# Fitting an antibody to an ArsR family regulator

One arginine, standing on a helix of the target, met three antibody loops at once in the starting model. It belonged to an ArsR family transcriptional regulator from Thermoprotei, possibly a single domain of that protein, and the binder was an antibody Fv.

The target sequence: MSVLLTSRGRYKILKVIYDYGEVNISRIARETGLNYSYVRKYLNELKSAGIVNERIFGRAKMYSINYTSSKALLVRDLLKVLDEVES

The starting antibody: VH: EVQLQQSGAELVKPGASVKLSCTASGFTSTSPLLHWVKQRPEKGLEWIGRINLFTDTTKYDPKFQDKATITADTSSNTAYLQLSSLTSEDTAVYYCAGTEIETLVYWGQGTTLTVSS VL: DIQMTQSPASLSASVGETVTITCRASGNIGKYLAWYQQKQGKSPQLLVYNANNLADGVPSRFSGSGSGTQYSLKINSLQPEDFGSYYCQHNSRLSVTFGGGTKLEIK

The two are predicted to dock like this:
């Protein structure tokens, strides 16, 4: 299962979503410094796994953690622990 | 729909501390950021900092790092702004603001703080 | 850290005129810029987000434009209710920066 934090790039994407609450894909790419196509691909994987929700606002695609999902709650708890270690 | 209700006006003496509150209704997991903004009389808007109501994480403008403390009670959807060592420079209206589409869309009515001897 | 320079600081115009307020960023902000209106004694209200998108309920006489470091708010055919203060705002890395503001007075 490689949907979770298997690389620093994947961690960065999840961290931006976690910190913002809800965030546009273009901002995720900008603030992580990651390739847009890579970000889009991983967000689609996260959406398919039920870890993030996608919402359309005008022309913007907004992403947030799906706190009704047990997988997403595990991701949240992992991000919280990793945030404490990295600080 | 997000609505923000702020606590009432405060009159305090220099050197004291004060704690202002902002209660949100309609906040969801998709709109958890709540910001505090200062506006001195006839001055512009100054960002103080923000809190994520869901994670309790904060960030401050460096100018306010030693002046302001932002906390929250997620059970009541309430954020607090504590200001310490008050001076006349702290006399201002303080707004709370909530986000949508990464933008400050929802604004409280403002709380007037007067620091006077 | 991005600095926002807003101009002019004050502006006087007649009803029916067209005015433009500008905001310059110290670095490329990727259209992550908003415009706010604040009428005296009231809370700020969002006019434009992401440089050129009108917020719900904002009259079409308002428009935002710009990219990179230069951004503008244009108000066509000024109405009496348009006077007040205007602020640009950028946010990144969960931090917010406001421009210095423009006070628009109607002659």
């Amino acid at each position: 299962m490689s949907v979770l934090l298997t690389s620093r790039g994947r961690y960065k994407i999840l961290k931006v979503i976690y910190d913002y609450g809800e965030v546009n894909i273009s901002r995720i790419a900008r603030e992580t410094g990651l390739n847009y196509s890579y970000v889009r691909k991983y967000l689609n994987e996260l959406k398919s796994a039920g870890i993030v929700n996608e919402r359309i606002f005008g022309r913007a695609k907004m992403y947030s953690i799906n706190y009704t999902s047990s997988k997403a709650l595990l991701v949240r708890d992992l991000l919280k622990v990793l945030d404490e270690v990295e600080s | 729909e997000v609505q923000l209700q702020q606590s009432g006006a405060e009159l305090v003496k220099p050197g004291a501390s004060v704690k202002l509150s902002c209660t949100a209704s309609g906040f969801t997991s998709t709109s958890p950021l709540l910001h505090w903004v200062k506006q001195r009389p006839e001055k512009g808007l100054e960002w103080i900092g923000r809190i994520n109501l869901f994670t309790d994480t904060t960030k401050y403008d460096p100018k306010f790092q030693d002046k302001a403390t932002i906390t929250a009670d997620t059970s009541s959807n309430t954020a607090y702004l504590q200001l310490s060592s008050l001076t006349s420079e702290d006399t201002a209206v303080y707004y709370c603001a909530g986000t949508e589409i990464e933008t400050l869309v929802y604004w409280g009515q403002g709380t007037t703080l007067t620091v006077s001897s | 850290d991005i600095q926002m320079t807003q101009s002019p600081a004050s502006l006087s115009a007649s009803v029916g005129e067209t005015v433009t307020i500008t905001c310059r960023a110290s670095g490329n902000i990727g259209k992550y810029l908003a415009w706010y209106q604040q009428k005296q004694g009231k809370s700020p209200q969002l006019l434009v987000y992401n440089a050129n998108n009108l917020a719900d309920g904002v009259p079409s006489r308002f428009s935002g434009s710009g990219s990179g470091t230069q951004y503008s708010l244009k108000i066509n055919s000024l109405q009496p209710e348009d006077f007040g203060s205007y602020y640009c705002q950028h946010n990144s890395r969960l931090s917010v920066t406001f421009g210095g503001g423009t006070k628009l007075e109607i002659k």

That arginine was Arg27. Target residues carry no prefix here, while H: and L: mark the antibody's heavy and light chains, each numbered sequentially. Every structure and every change in binding came from computation, with nothing measured. Each trial was compared with the baseline, the best design up to that point.

## H:Glu102 to Phe

We begin in CDR-H3, with H:Glu102 to Phe. The glutamate formed a salt bridge with Arg27, hydrogen-bonded to the Asn24 backbone, and lay against Val23 and Met62.

The modelled interaction got much weaker, and no reliable pose emerged. A bulky, uncharged ring probably could not stand in for a carboxylate in this polar spot.

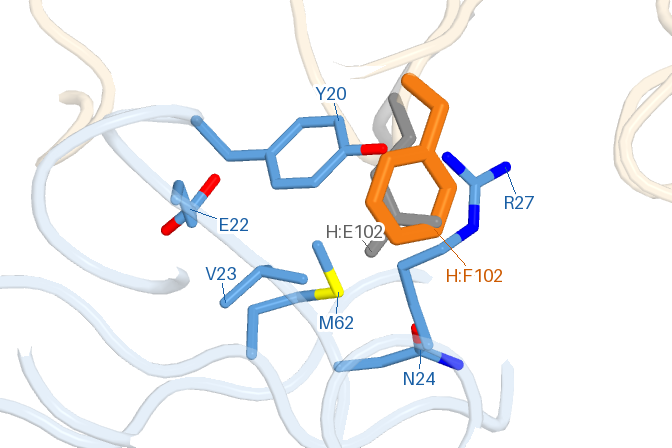
H:Glu102 to Phe near Asn24, Arg27 and Met62, with the old side chain gray, the new one orange and target residues blue. Each close-up shows one of several predicted models, with close polar atoms joined by dashes; the text counts only contacts that most of the models share.

## H:Phe54 to Glu, L:Tyr49 to Arg, L:Leu94 to Met

Next came H:Phe54 to Glu, L:Tyr49 to Arg and L:Leu94 to Met. The phenylalanine rested on Tyr67 and the tyrosine on Phe57; the leucine touched Asp19 and Tyr20.

Together they weakened the modelled interaction. H:Glu54 still reached Tyr67, but neither new light-chain residue held a lasting contact. Lost packing may have been the cost, though no single replacement could be blamed.

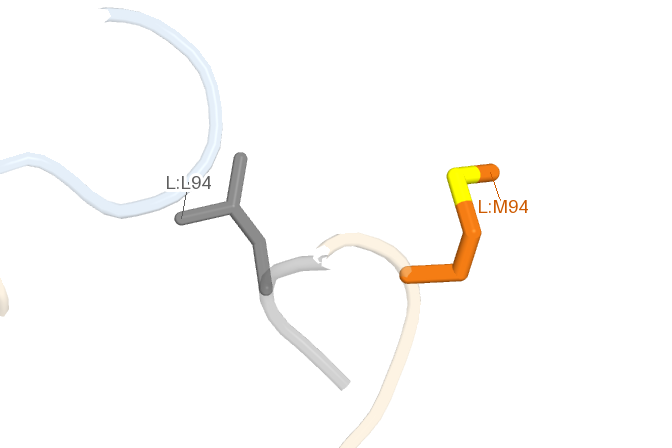
L:Leu94 to Met, with the old binder laid onto the new pose and no target residue close enough to draw.

## H:Glu102 to Val

H:Glu102 to Val put a small, branched side chain where the glutamate met Asn24 and Arg27.

The modelled interaction weakened sharply, without a trustworthy pose. Since large and small hydrophobic residues fared alike, the missing charge and hydrogen bonding seemed the likelier cause than size.

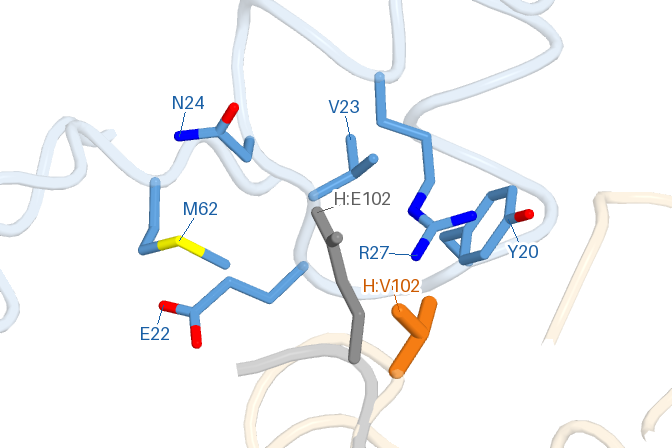
H:Glu102 to Val, laid onto the earlier design's pose beside Asn24, Arg27 and Met62.

## L:Asn28 to Arg

In CDR-L1, L:Asn28 to Arg changed a residue whose backbone hydrogen-bonded to Arg30.

The modelled interaction stayed about the same, and the baseline stood. Arginine kept that bond, presumably because a main-chain contact asks little of the side chain.

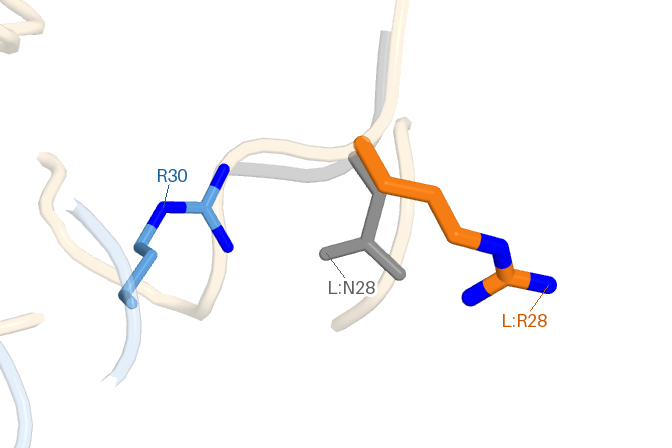
L:Asn28 to Arg beside Arg30.

## H:Thr30 to Ile, L:Arg93 to Glu, L:Leu94 to Val

This trial combined H:Thr30 to Ile, L:Arg93 to Glu and L:Leu94 to Val. The threonine touched Glu22. In CDR-L3, the arginine's backbone bonded to Tyr20 and Glu31, and the leucine lay against Asp19 and Tyr20.

The modelled interaction became far weaker, leaving no dependable pose to inspect. Reversing a charge near acidic Asp19 and Glu31 was one plausible cause among the three changes.

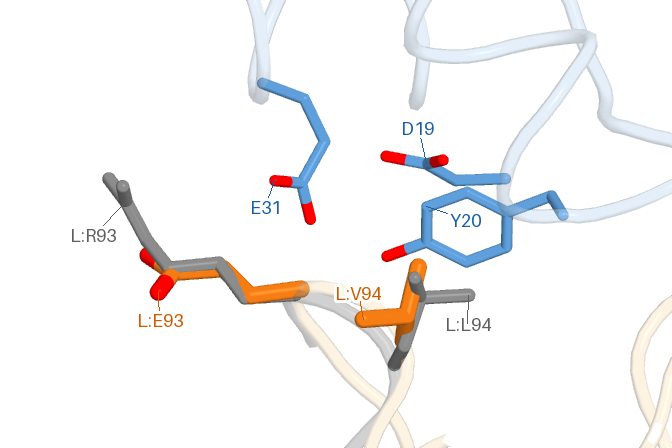
L:Arg93 to Glu and L:Leu94 to Val near Asp19, Tyr20 and Glu31.

## H:Thr55 to Ser, H:Ile101 to Ala, L:Gly30 to Tyr

Three loops changed with H:Thr55 to Ser, H:Ile101 to Ala and L:Gly30 to Tyr. The threonine leaned on Tyr18, the isoleucine covered Phe57 and Met62, and the glycine only grazed Arg30.

The modelled interaction got stronger, and all three entered the baseline. H:Ser55 hydrogen-bonded to Tyr18 and, through its backbone, to Lys80. H:Ala101 kept its hydrophobic neighbours and added a backbone bond to Glu22, while L:Tyr30 lay against Arg30. Smaller heavy-chain residues may have allowed a closer fit, but the credit belonged to the group.

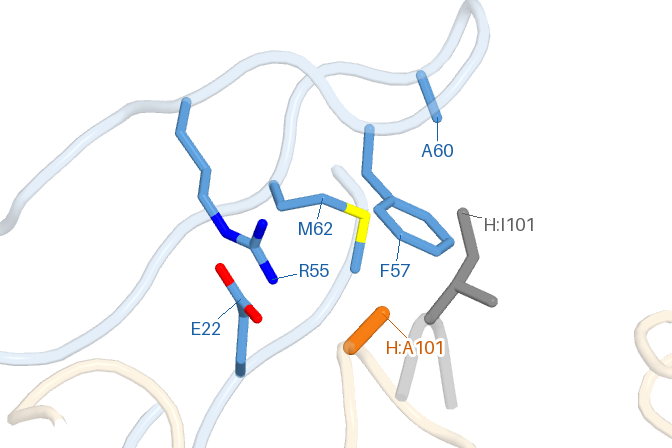
H:Ile101 to Ala among Glu22, Phe57 and Met62.

## H:Thr30 to Val, H:Leu33 to Met

In CDR-H1 came H:Thr30 to Val and H:Leu33 to Met. The threonine now only skimmed the target around Glu22, while the leucine sat on Tyr20 and Gly21.

Little changed in the modelled interaction, and neither was kept. Valine touched Glu22 and methionine took over leucine's contacts, suggesting that similar shapes did similar work.

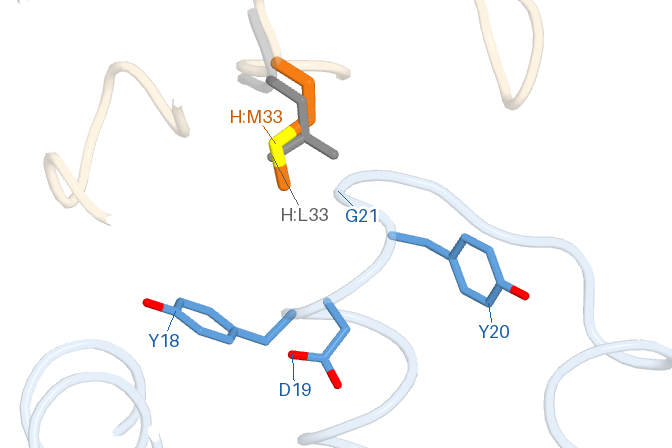
H:Leu33 to Met beside Tyr20 and Gly21.

## H:Thr30 to Ile, L:Tyr49 to His

H:Thr30 to Ile was then paired with L:Tyr49 to His. The threonine brushed Glu22 and Arg55, and the framework tyrosine just reached Phe57.

The modelled interaction held roughly level, so the baseline remained. Isoleucine settled against Glu22 and Arg55, while histidine found no stable partner. This tolerance pointed toward the CDR-L3 pair as the source of the earlier loss involving H:Ile30, although the baseline had since changed.

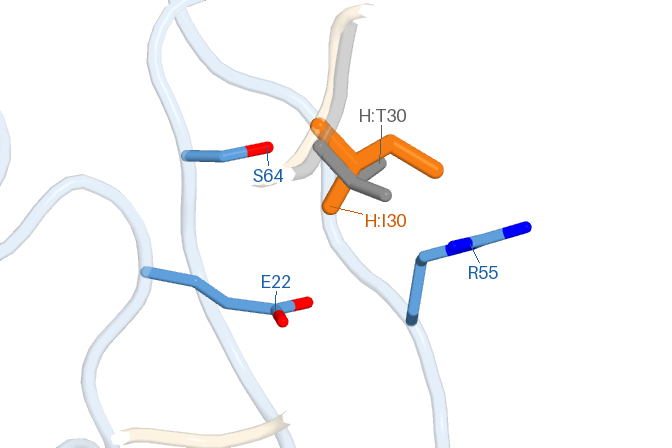
H:Thr30 to Ile near Glu22, Arg55 and Ser64.

## H:Phe54 to Met, H:Glu100 to Asp

The next pair was H:Phe54 to Met and H:Glu100 to Asp. The phenylalanine contacted Tyr67, with a backbone bond to Arg76. The glutamate paired with Arg55 and touched Phe57.

This strengthened the modelled interaction, and both were carried forward. Methionine preserved the old contacts; aspartate kept the salt bridge but left Phe57 and sat near like-charged Glu22. H:Glu102 also lost its bond to the Asn24 backbone. These contacts offered no clear reason for the gain.

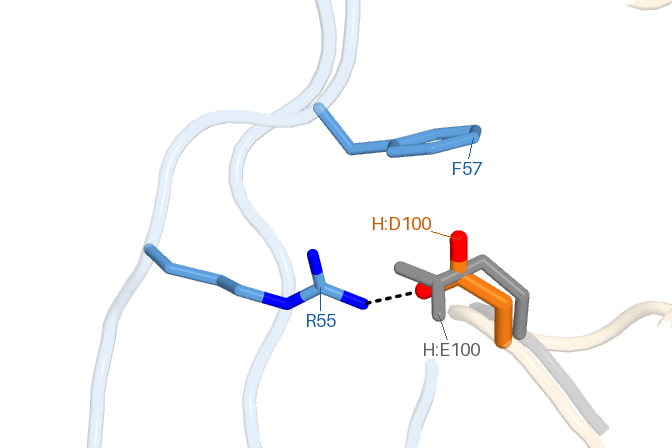
H:Glu100 to Asp beside Arg55 and Phe57.

## H:Met54 to Phe

H:Met54 to Phe restored the original ring, on its own, where methionine met Tyr67 and Arg76.

The modelled interaction grew weaker, so methionine stayed. Yet the ring touched more of the target, including Tyr18 and Leu73. Perhaps the flexible methionine fitted with less strain; extra contact did not guarantee a better prediction.

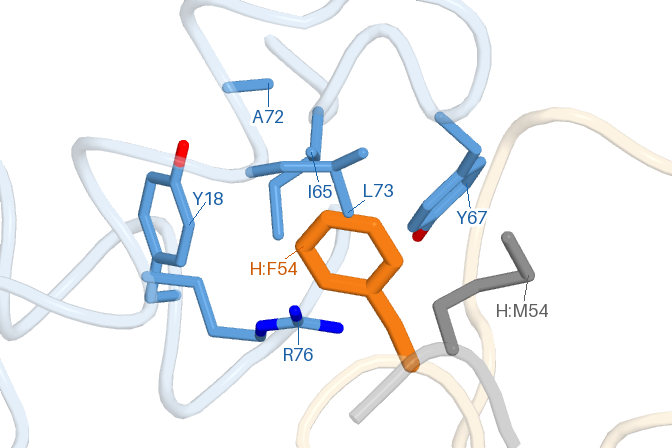
H:Met54 to Phe among Tyr18, Tyr67, Leu73 and Arg76.

## H:Asn52 to Trp, H:Glu102 to Val

H:Asn52 to Trp accompanied H:Glu102 to Val. The asparagine hydrogen-bonded to Tyr67, and the glutamate engaged Asn24, Arg27 and Met62.

A far weaker modelled interaction followed. Tryptophan lay against Gly21, Glu22 and Ser64, valine scarcely reached the target, and H:Ser55 lost its bond to Tyr18. Removing the glutamate had been costly before and could have sufficed, leaving tryptophan's share uncertain.

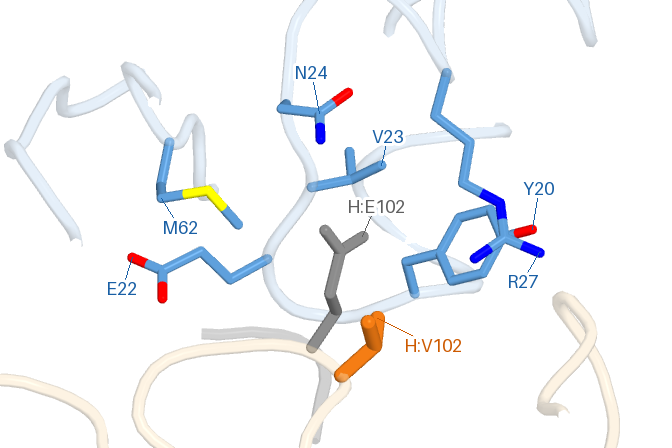
H:Glu102 to Val near Glu22, Asn24 and Arg27.

## H:Met54 to Asp, L:Ser92 to Asp, L:Arg93 to Asp

Acidic side chains arrived through H:Met54 to Asp, L:Ser92 to Asp and L:Arg93 to Asp. The methionine rested on Tyr67, the serine grazed Tyr20 and Arg27, and the arginine now formed salt bridges with Asp19 and Glu31.

The modelled interaction got substantially weaker. H:Asp54 paired with Arg76 and L:Asp92 with Arg27, but the old arginine's bridges were gone, and both light-chain aspartates sat close to Glu31. Those penalties probably outweighed the new pairings.

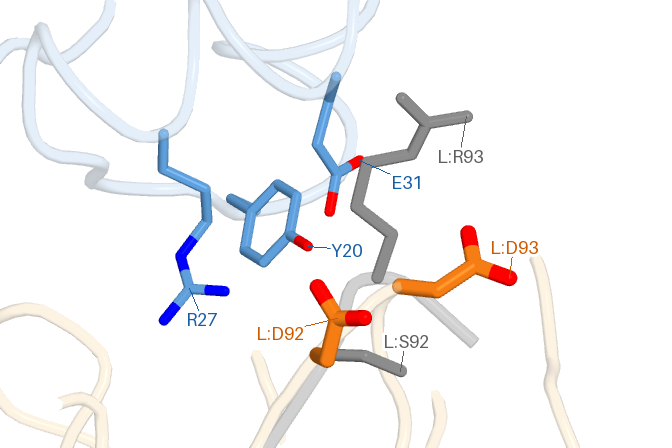
L:Ser92 to Asp and L:Arg93 to Asp near Tyr20, Arg27 and Glu31, with the old binder laid onto the new pose.

## H:Thr57 to Asp

In CDR-H2, H:Thr57 to Asp changed a residue that hydrogen-bonded to Tyr18 and touched Lys80.

The modelled interaction became stronger, making this the baseline. Aspartate lay against Tyr18 without the hydrogen bond, near the like charges of Asp19 and Asp83. Attraction to Lys80 was conceivable, but no salt bridge appeared, and the contacts left the gain unexplained.

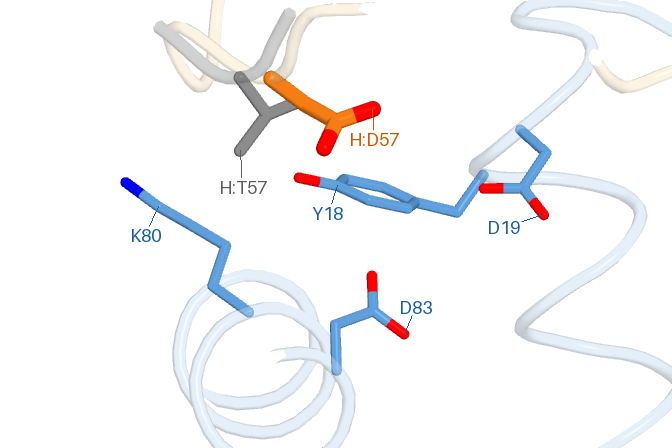
H:Thr57 to Asp among Tyr18, Asp19, Lys80 and Asp83.

## H:Ser55 to Asn, H:Asp100 to Glu, L:Arg93 to Pro

Then came H:Ser55 to Asn, H:Asp100 to Glu and L:Arg93 to Pro. The serine bonded to Tyr18 and Lys80, and the aspartate paired with Arg55. The arginine paired with Asp19 and touched Val16 and Tyr20.

Here the modelled interaction weakened greatly. Asparagine lost the Lys80 bond, glutamate retained Arg55, and proline kept only packing against Tyr20. Losing the arginine's charge was a likely contributor, though it was never tested alone.

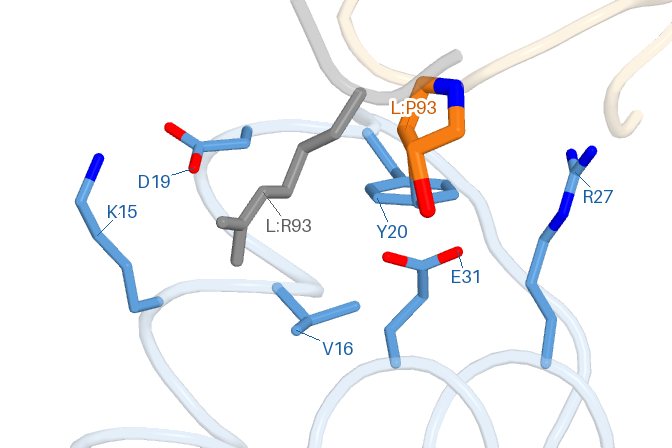
L:Arg93 to Pro near Val16, Asp19 and Tyr20.

## L:Tyr49 to Ser

L:Tyr49 to Ser removed the framework ring that rested on Phe57.

The modelled interaction was essentially unchanged, and tyrosine stayed. Serine made no persistent contact, suggesting that this piece of packing contributed little.

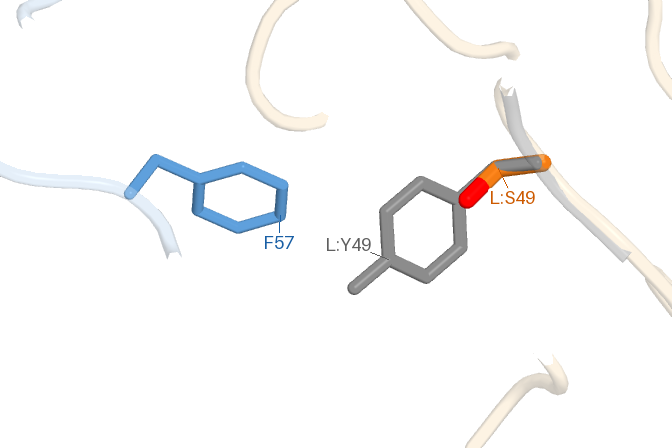
L:Tyr49 to Ser beside Phe57.

## What this target wants

The best design carried H:Met54, H:Ser55, H:Asp57, H:Asp100, H:Ala101 and L:Tyr30. Its modelled interaction was much stronger than the starting antibody's, with a confidently predicted interface.

Its sequence: VH: EVQLQQSGAELVKPGASVKLSCTASGFTSTSPLLHWVKQRPEKGLEWIGRINLMSDDTKYDPKFQDKATITADTSSNTAYLQLSSLTSEDTAVYYCAGTDAETLVYWGQGTTLTVSS VL: DIQMTQSPASLSASVGETVTITCRASGNIYKYLAWYQQKQGKSPQLLVYNANNLADGVPSRFSGSGSGTQYSLKINSLQPEDFGSYYCQHNSRLSVTFGGGTKLEIK

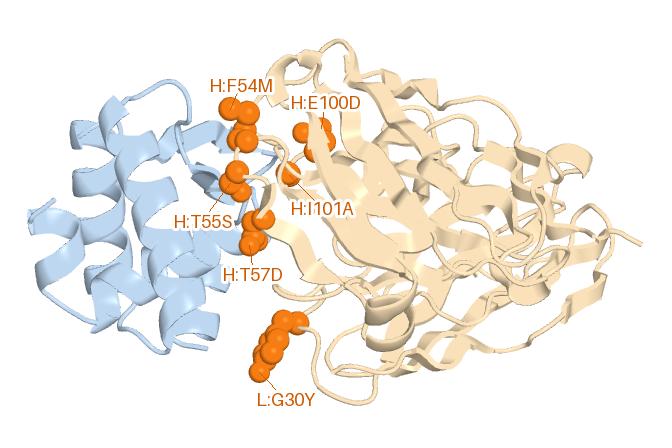
The final complex, with the target pale blue, the binder pale orange and side chains that differ from the start as orange spheres.

Above all, the predictions favored glutamate at H:102, facing Arg27 and Asn24. They also favored arginine at L:93, beside Asp19 and Tyr20, although that evidence came from combined replacements. An acid at H:100 consistently paired with Arg55.

Around Tyr18 and Tyr67, the predictions preferred flexible methionine to phenylalanine at H:54, and aspartate to threonine at H:57. Small residues at H:55 and H:101, with tyrosine at L:30 against Arg30, were favored as a set. L:28, L:49, H:30 and H:33 tolerated some variation without a predicted gain.

The changes to avoid, by these predictions, were hydrophobic residues at H:102 and combinations that stripped the positive charge from L:93 or crowded acids beside Glu31.